Designing a nanobody against a phage tail assembly chaperone

The target is a protein from Methanosarcinaceae annotated as phage tail assembly chaperone protein, E, or 41 or 14. The sequence used may be one domain of it. The site is mostly helical and mixes hydrophobic side chains with polar and charged ones.

Target sequence: MSSDIMKDFDTIAPVKRVARIGGEEVDVSVFSTRATLKLIDMTDSPEKIQNLENGKNIESFVEVVATACRRSNPKITADWLMDNVDMFTLVEFSKFVLEPIILKLEEIKPAEDSEKNCQ

Starting nanobody, 118 residues: QWQLVESGGGLVQAGGSLRLSCTASGFTVSTRNMGWYRQTAGNEREWVAFIYRSGSIEYADSVKGRFTISRDNAKNTVYLQMNSLKPEDTAVYYCAAYRAYSVLYSHWGQGTPVTVSS

Predicted complex (target, then binder):
Amino acid sequence: MSSDIMKDFDTIAPVKRVARIGGEEVDVSVFSTRATLKLIDMTDSPEKIQNLENGKNIESFVEVVATACRRSNPKITADWLMDNVDMFTLVEFSKFVLEPIILKLEEIKPAEDSEKNCQ
Amino acid sequence: QWQLVESGGGLVQAGGSLRLSCTASGFTVSTRNMGWYRQTAGNEREWVAFIYRSGSIEYADSVKGRFTISRDNAKNTVYLQMNSLKPEDTAVYYCAAYRAYSVLYSHWGQGTPVTVSS
């Protein structure tokens, strides 16, 4: 049996993803666990989804986007985005930031039911 | 590219039943969170029933025990069976599909009106 097992997870590089917004540069190549968990929490019930569709809790949603920016550019806070970026630009920026994690979450199979996946 | 088409709305007397259909194209209904919403004039949209990718189901308190959401993957269709209808159920009913965990990628049908007369 081999006794030496090492995997260098720092060499697993994500696709480079950089944006400019409001005169700031931000690297969102790495989507933090914190931002992912905030996104899940904000959308894990029909009531929470309804609130977002009705324009409620939008500031908390912008905080998810800002959390994803924090590693690269801590100037980009939720307040900064809301004060310095028009709504339409903010929507497009949010899509850019969130798209990779949304796509990854869509790849995860639903929790197993006994009938659904025996293969 | 995603399309949702609702049908089955109409006029019905209180205590009656209707079955709404939402047929999808461009994606498979079992791979998305799907929901029914309703809206009356001058009010916000109100969620009614959700079926998650996993098959888990949730209902708004106002419709529990009267409405049933279901999914037919062969027809790529989500249904809302509405029983014991009340005048307060009168609304335009919308079907929606969500990419995982995001309203930014939501898709909606055109809506199907339901009128419940007393």

Residues are numbered sequentially along each chain, without an antibody numbering scheme, and CDR1 to CDR3 are the nanobody's variable loops. Every swap is in the binder, and target residues are marked as such. All structures, gains, losses and neutral effects here are computed rather than measured.

1. Tyr98 in CDR3 rests against target Ile49 and Glu53. Is valine in place of Tyr98 affinity-enhancing, affinity-reducing or neutral? It is predicted to reduce affinity relative to the starting design. No reliable bound arrangement emerges, perhaps because the short, branched valine cannot span the two target residues as tyrosine does.

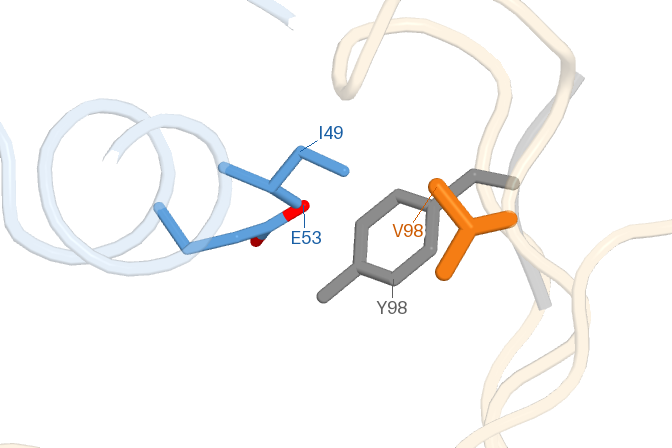
Valine in place of Tyr98 beside target Ile49 and Glu53, with the old side chain gray, the new one orange and target residues blue. Throughout, dashed lines are the polar contacts of just the one model drawn; the text goes by what most predictions agree on, which may be fewer bonds.

2. Arg32 in CDR1 just grazes target Glu106. How does tryptophan in place of Arg32 affect recognition of the target? Predicted recognition suffers, and the binder cannot be placed with confidence. Lost positive charge or added bulk might matter, but so faint a contact explains little.

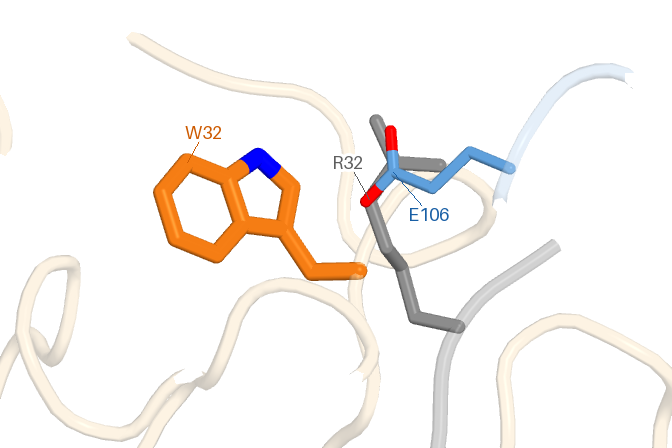
Tryptophan in place of Arg32, with target Glu106.

3. Ala100 in CDR3 touches target Leu105 and hydrogen-bonds through its backbone to target Glu106. With proline in place of Ala100, does the binder gain or lose affinity? It gains predicted affinity and becomes the best design so far. Pro100 trades those contacts for packing against target Glu106. Binder Arg99 gains a salt bridge to target Glu99, and binder Tyr105 and Glu44 gain hydrogen bonds, though some neighbouring packing is lost. Proline restricts the backbone and may hold the loop in a useful shape.

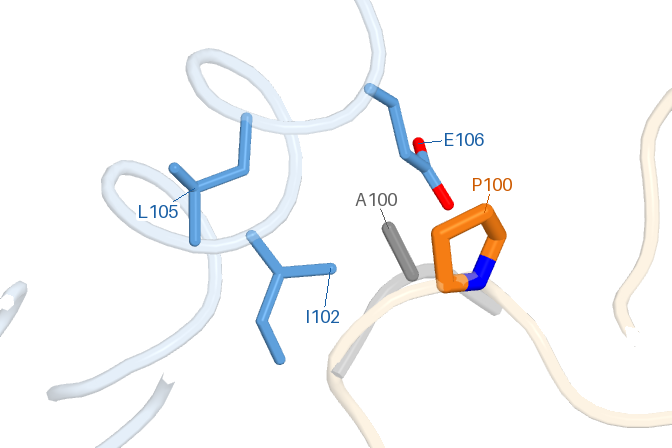
Proline in place of Ala100, with target Ile102, Leu105 and Glu106.

4. Tyr52 in CDR2 brushes target Asp44, Ser45 and Pro46. Does arginine in place of Tyr52 make a weaker or a stronger binder? The two are predicted to be about equivalent, so the swap is not kept. Arg52 packs against target Asp44, forms a salt bridge with it and hydrogen-bonds to its backbone. Binder Glu44 meanwhile loses its hydrogen bond to target Asn54, which may offset the gain.

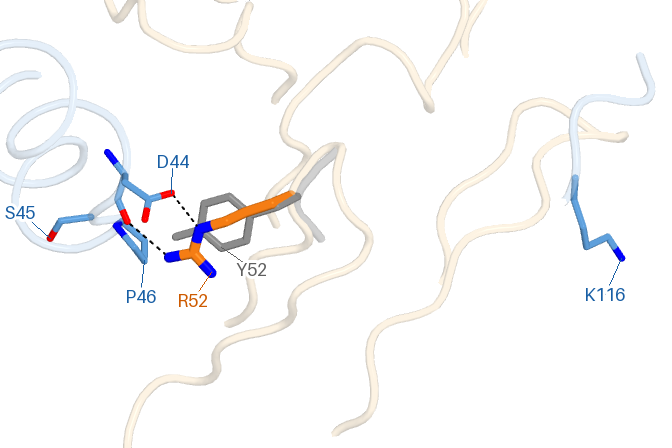
Arginine in place of Tyr52, with target Asp44, Ser45, Pro46 and Lys116.

5. Ser54 in CDR2 touches target Pro110. In CDR3, Ser102 touches target Ile102, while Tyr105 lies against target Lys95 and hydrogen-bonds to target Glu99. How does a variant with tryptophan in place of Ser54, asparagine in place of Ser102 and histidine in place of Tyr105 compare with the best design so far? It probably underperforms. Trp54 adds contact with target Lys109 and Asn102 keeps its partner, but His105 loses the hydrogen bond and most of its packing. No one swap can be blamed.

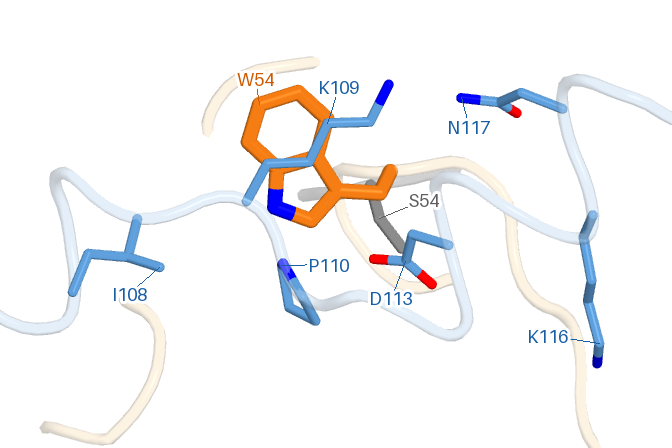
Tryptophan in place of Ser54, with target residues including Ile108, Lys109 and Pro110.

6. In CDR3, Tyr98 meets target Ile49 and Glu53, Pro100 meets target Glu106, and Leu104 sits against target Phe61, Ser94 and Lys95. What happens to the bound state with phenylalanine in place of Tyr98, histidine in place of Pro100 and glutamate in place of Leu104? It is predicted to be greatly destabilised, with no dependable structure. Putting a charge against the target's Phe61 ring is plausibly costly, but the three effects cannot be separated.

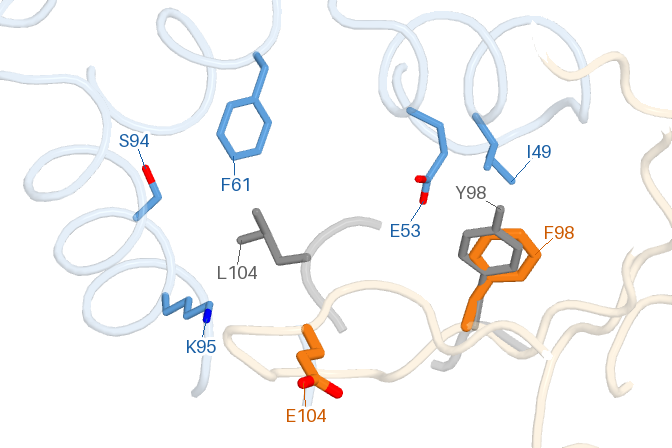
Glutamate in place of Leu104 and phenylalanine in place of Tyr98, overlaid on the earlier design's pose, with target Ile49, Glu53, Phe61, Ser94 and Lys95.

7. Tyr98 lies against target Ile49 and Glu53. Would you class arginine in place of Tyr98 as enhancing affinity, reducing it or neutral? It sharply reduces predicted affinity, and the binder's placement becomes uncertain. Arginine could in principle pair with the target's glutamate, so the contacts leave its failure in this particular design unexplained.

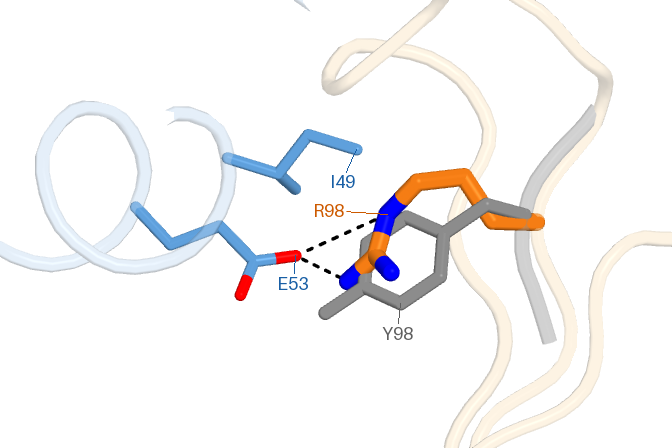
Arginine in place of Tyr98, with target Ile49 and Glu53.

8. Ser54 touches target Pro110, Arg99 in CDR3 forms salt bridges with target Glu99 and Glu106, and Pro100 leans on the latter. What do valine in place of Ser54, isoleucine in place of Arg99 and histidine in place of Pro100 do to recognition? Predicted recognition suffers badly, and no convincing complex is found. Isoleucine cannot form salt bridges and histidine lacks proline's restraint, so either may contribute, as may the valine.

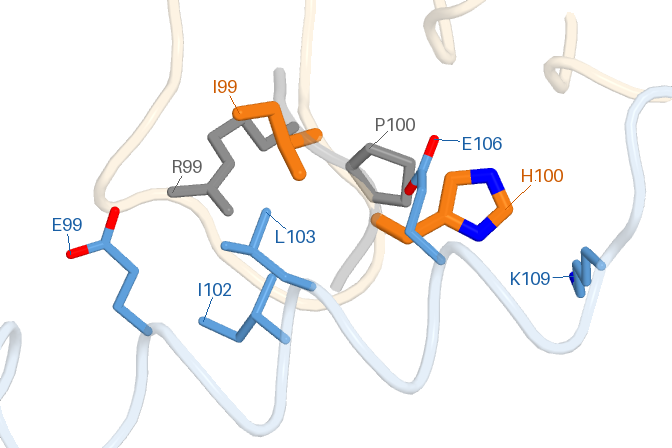
Histidine in place of Pro100 and isoleucine in place of Arg99, with target residues including Glu99, Ile102 and Glu106.

9. Tyr105 packs against target Lys95 and hydrogen-bonds to target Glu99. Is affinity gained or lost with phenylalanine in place of Tyr105? Neither: computed affinity is about unchanged, and tyrosine stays. Phe105 lies against target Lys95, Glu99 and Ile102. The hydrogen bond appears dispensable, or else the extra packing makes up for it.

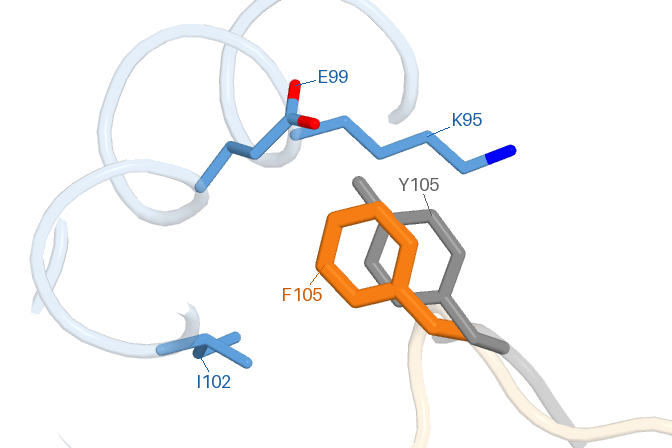
Phenylalanine in place of Tyr105, with target Lys95, Glu99 and Ile102.

10. Glu58 in CDR2 touches target Pro46, near the like charge of target Glu47. Tyr98 meets target Ile49 and Glu53, and Tyr101 in CDR3 nestles against target Leu39, Ile40 and Leu105. Do tyrosine in place of Glu58, leucine in place of Tyr98 and isoleucine in place of Tyr101 weaken or strengthen binding? Binding is predicted to be far weaker, with no trustworthy geometry. Losing two aromatic rings from CDR3 may outweigh any relief of charge repulsion.

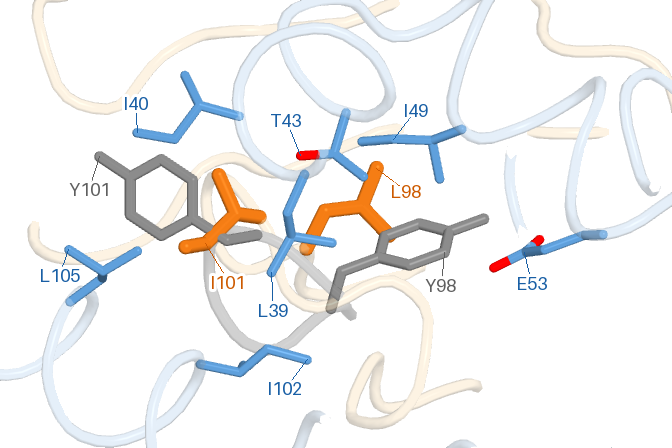
Isoleucine in place of Tyr101 and leucine in place of Tyr98, with target residues including Leu39, Ile40, Ile49, Glu53 and Leu105.

11. Arg99 pairs with target Glu99 and Glu106. How does valine in place of Arg99 fare against the best design so far? It probably underperforms by a wide margin. Val99 only skims target Ile102 and Glu106, and both salt bridges are gone. As the sole swap, it suggests that a long, positive side chain matters between these two acids.

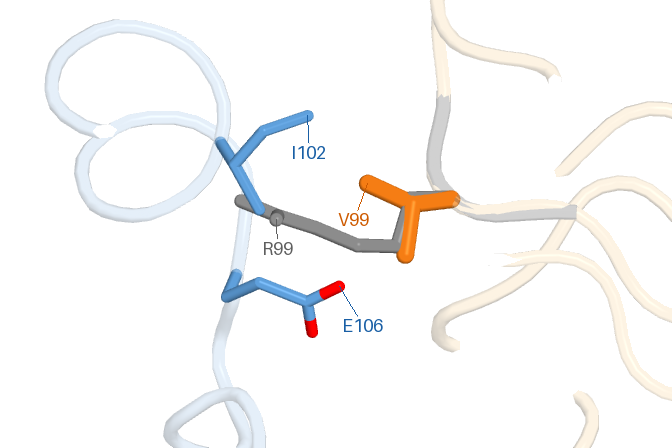
Valine in place of Arg99, with the old binder overlaid on the new pose beside target Ile102 and Glu106.

12. Tyr101 contacts target Leu39, Ile40 and Leu105, Tyr105 contacts target Lys95 and Glu99, and Ser106 in CDR3 hydrogen-bonds to target Glu53. How is the bound state affected by lysine in place of Tyr101, leucine in place of Tyr105 and glycine in place of Ser106? The modelled state is strongly destabilised, and its contacts cannot be read reliably. Lysine brings charge to a hydrophobic patch and glycine removes a hydroxyl, but neither is tested alone.

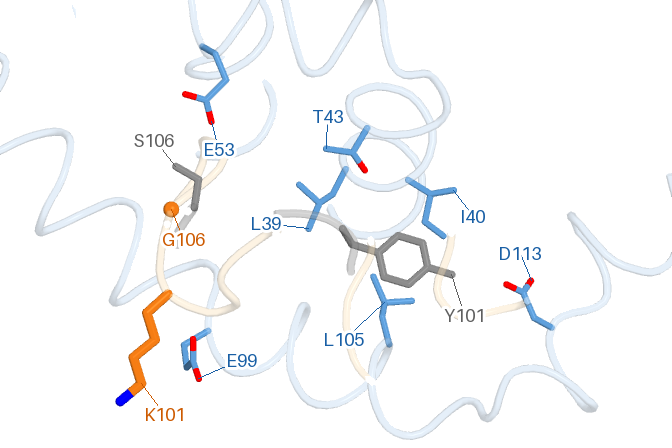
Lysine in place of Tyr101 and glycine in place of Ser106, overlaid on the earlier design's pose, with target residues including Leu39, Ile40, Glu53 and Leu105.

13. Ser54 sits against target Pro110, in a loop. Does leucine in place of Ser54 count as affinity-enhancing, affinity-reducing or neutral? The prediction is affinity-reducing. Leu54 touches the same proline and finds no new partner. Extra hydrophobic bulk seems to buy nothing here, although the contacts do not show why it hurts.

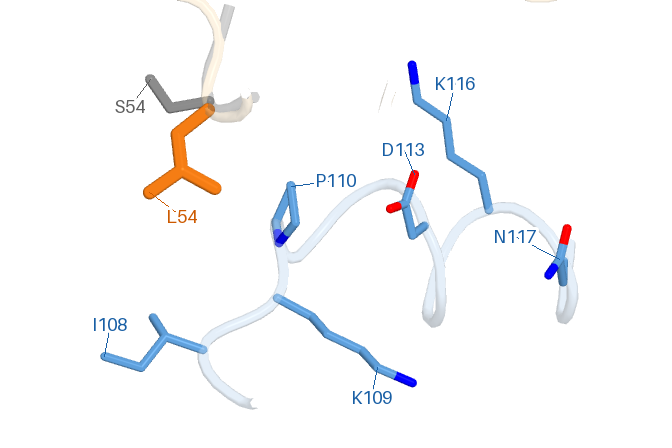
Leucine in place of Ser54, with target residues including Ile108, Lys109 and Pro110.

14. Tyr52 lightly touches target Asp44, Ser45 and Pro46, Tyr98 meets target Ile49 and Glu53, and Tyr105 meets target Lys95 and Glu99. How does recognition respond to arginine in place of Tyr52, serine in place of Tyr98 and phenylalanine in place of Tyr105? It is predicted to suffer severely, with no settled binding mode. The swaps at 52 and 105 are each neutral alone, so suspicion falls on the small Ser98, though swaps need not add up independently.

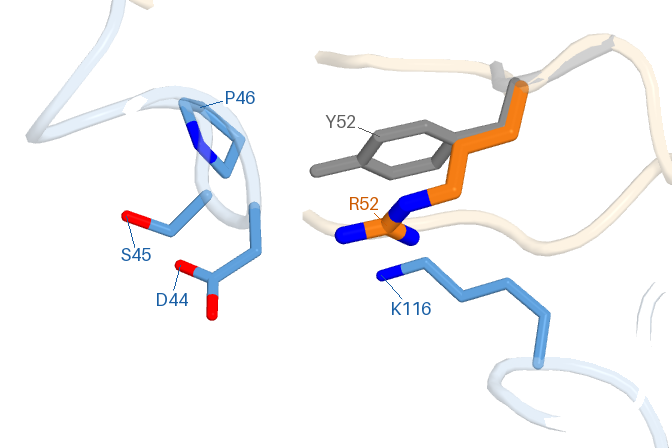
Arginine in place of Tyr52, overlaid on the earlier design's pose, with target Asp44, Ser45, Pro46 and Lys116.

15. Pro100 rests on target Glu106. With leucine in place of Pro100, does affinity rise or fall? Predicted affinity falls steeply, and the complex cannot be modelled with confidence. Leucine is hydrophobic too, so proline's advantage over both it and alanine probably lies in its compact ring and constrained backbone.

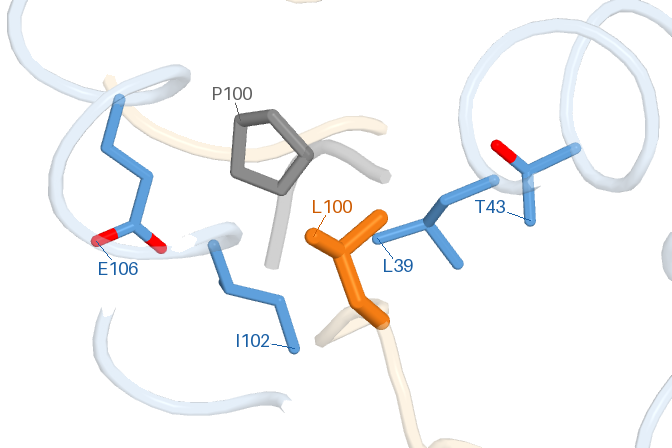
Leucine in place of Pro100, overlaid on the earlier design's pose, with target Leu39, Thr43, Ile102 and Glu106.

16. Arg32 now has no lasting target contact, Tyr52 grazes target Asp44, Ser45 and Pro46, and Tyr98 lies against target Ile49 and Glu53. Is the binder weaker or stronger with tyrosine in place of Arg32, arginine in place of Tyr52 and arginine in place of Tyr98? It is predicted to be stronger, and all three swaps enter the best design so far. Arg52 forms a salt bridge with target Asp44 and hydrogen-bonds to its backbone, while Arg98 packs against target Ile49 and pairs with target Glu53. Binder Val103 gains target Met42 and Phe61, and Tyr32 has no steady partner. Alone, Arg52 is neutral and Arg98 very harmful, so the swaps appear to depend on one another.

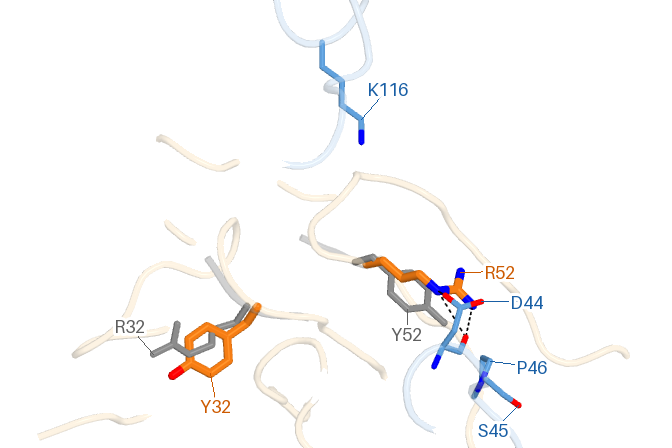
Arginine in place of Tyr52 and tyrosine in place of Arg32, with target Asp44, Ser45, Pro46 and Lys116.

17. Tyr105 now only brushes target Lys95. How does aspartate in place of Tyr105 compare with the best design so far? It probably outperforms that design, and is carried forward. Asp105 also only brushes the lysine, while binder Pro100 gains a backbone hydrogen bond to target Thr43 and binder Arg52 adds packing against target Asp44. Attraction to the lysine or a shift of the loop might help, but Asp105 forms no salt bridge and the cause remains uncertain.

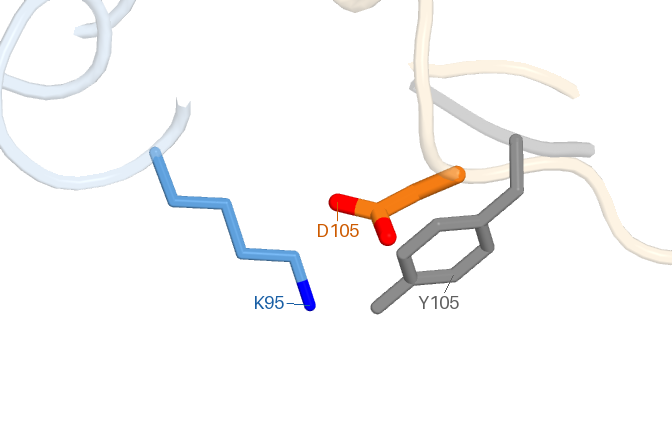
Aspartate in place of Tyr105, with target Lys95.

18. Thr31 in CDR1 makes no persistent contact with the target. What does asparagine in place of Thr31 do to the bound state? The computed state is essentially unaltered, and threonine stays. Asn31 finds no partner either, so exchanging small polar residues off the interface probably matters little.

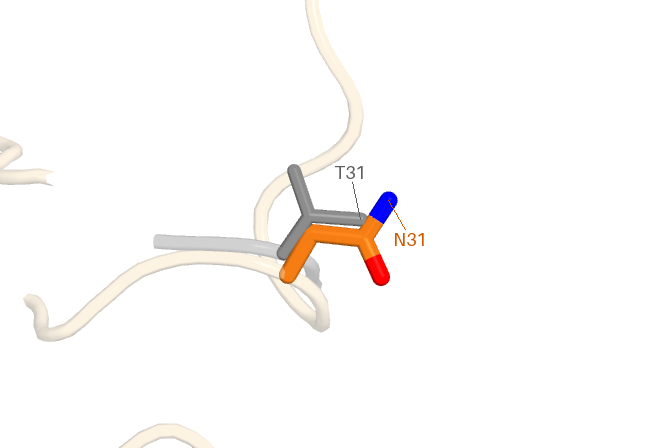
Asparagine in place of Thr31, with no target residue near enough to draw.

19. Arg98 packs against target Ile49 and forms a salt bridge with target Glu53. Is tyrosine in place of Arg98 affinity-enhancing, affinity-reducing or neutral? It is predicted to be strongly affinity-reducing, so arginine stays. Tyr98 touches both residues but cannot form the salt bridge, and binder Arg53 and Pro100 lose hydrogen bonds to target Ile108 and Thr43 respectively. This isolates Arg98 as valuable here, in contrast to trial 7. Its charge pair probably pays off only when the surrounding binder residues accommodate it.

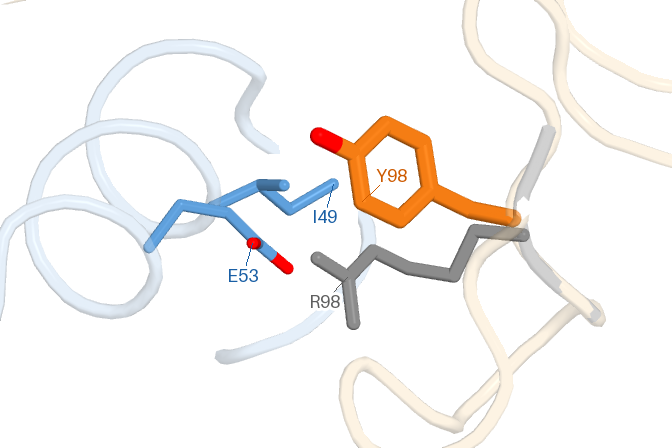
Tyrosine in place of Arg98, with target Ile49 and Glu53.

The best design overall comes from trial 17 and differs from the start by Tyr32, Arg52, Arg98, Pro100 and Asp105. It is predicted to bind far better than the starting nanobody, with moderate confidence in the modelled interface.

Final sequence: QWQLVESGGGLVQAGGSLRLSCTASGFTVSTYNMGWYRQTAGNEREWVAFIRRSGSIEYADSVKGRFTISRDNAKNTVYLQMNSLKPEDTAVYYCAARRPYSVLDSHWGQGTPVTVSS

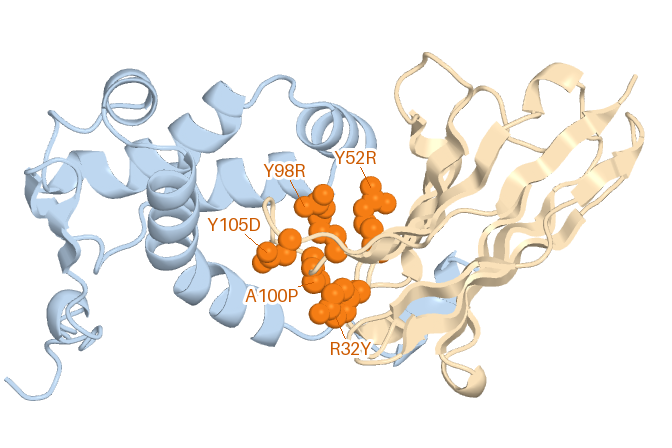
The whole final complex, with the target pale blue, the binder pale orange and the side chains that differ from the start as orange spheres.

Against this target, the predictions favor long, positive side chains facing its acids: binder Arg99 between target Glu99 and Glu106, Arg98 at target Glu53, and Arg52 at target Asp44. Single swaps support Arg99 and Arg98, although Arg98 helps only in designs that also carry Tyr32 and Arg52. Binder position 100 favors proline, probably to shape CDR3.

CDR3 also supplies hydrophobic packing, with Tyr101 against target Ile40, Ile102 and Leu105, and binder Val103 and Leu104 against target Phe61. Binder Ser106 hydrogen-bonds to target Glu53, and binder Arg53 to the target's backbone. Binder framework residues Glu44, Arg45, Trp47 and Trp108 meet the target between Pro46 and Lys56. None of these positions is tested alone, so the case for keeping them rests mainly on modelled contacts.

Binder position 105 needs no aromatic ring and does better with aspartate in the final setting. The predictions disfavor shortening binder residue 98 or 99, replacing Pro100, enlarging Ser54 or putting tryptophan at 32. Less certainly, they also disfavor charges at binder positions 101 and 104, where the target offers hydrophobic surface.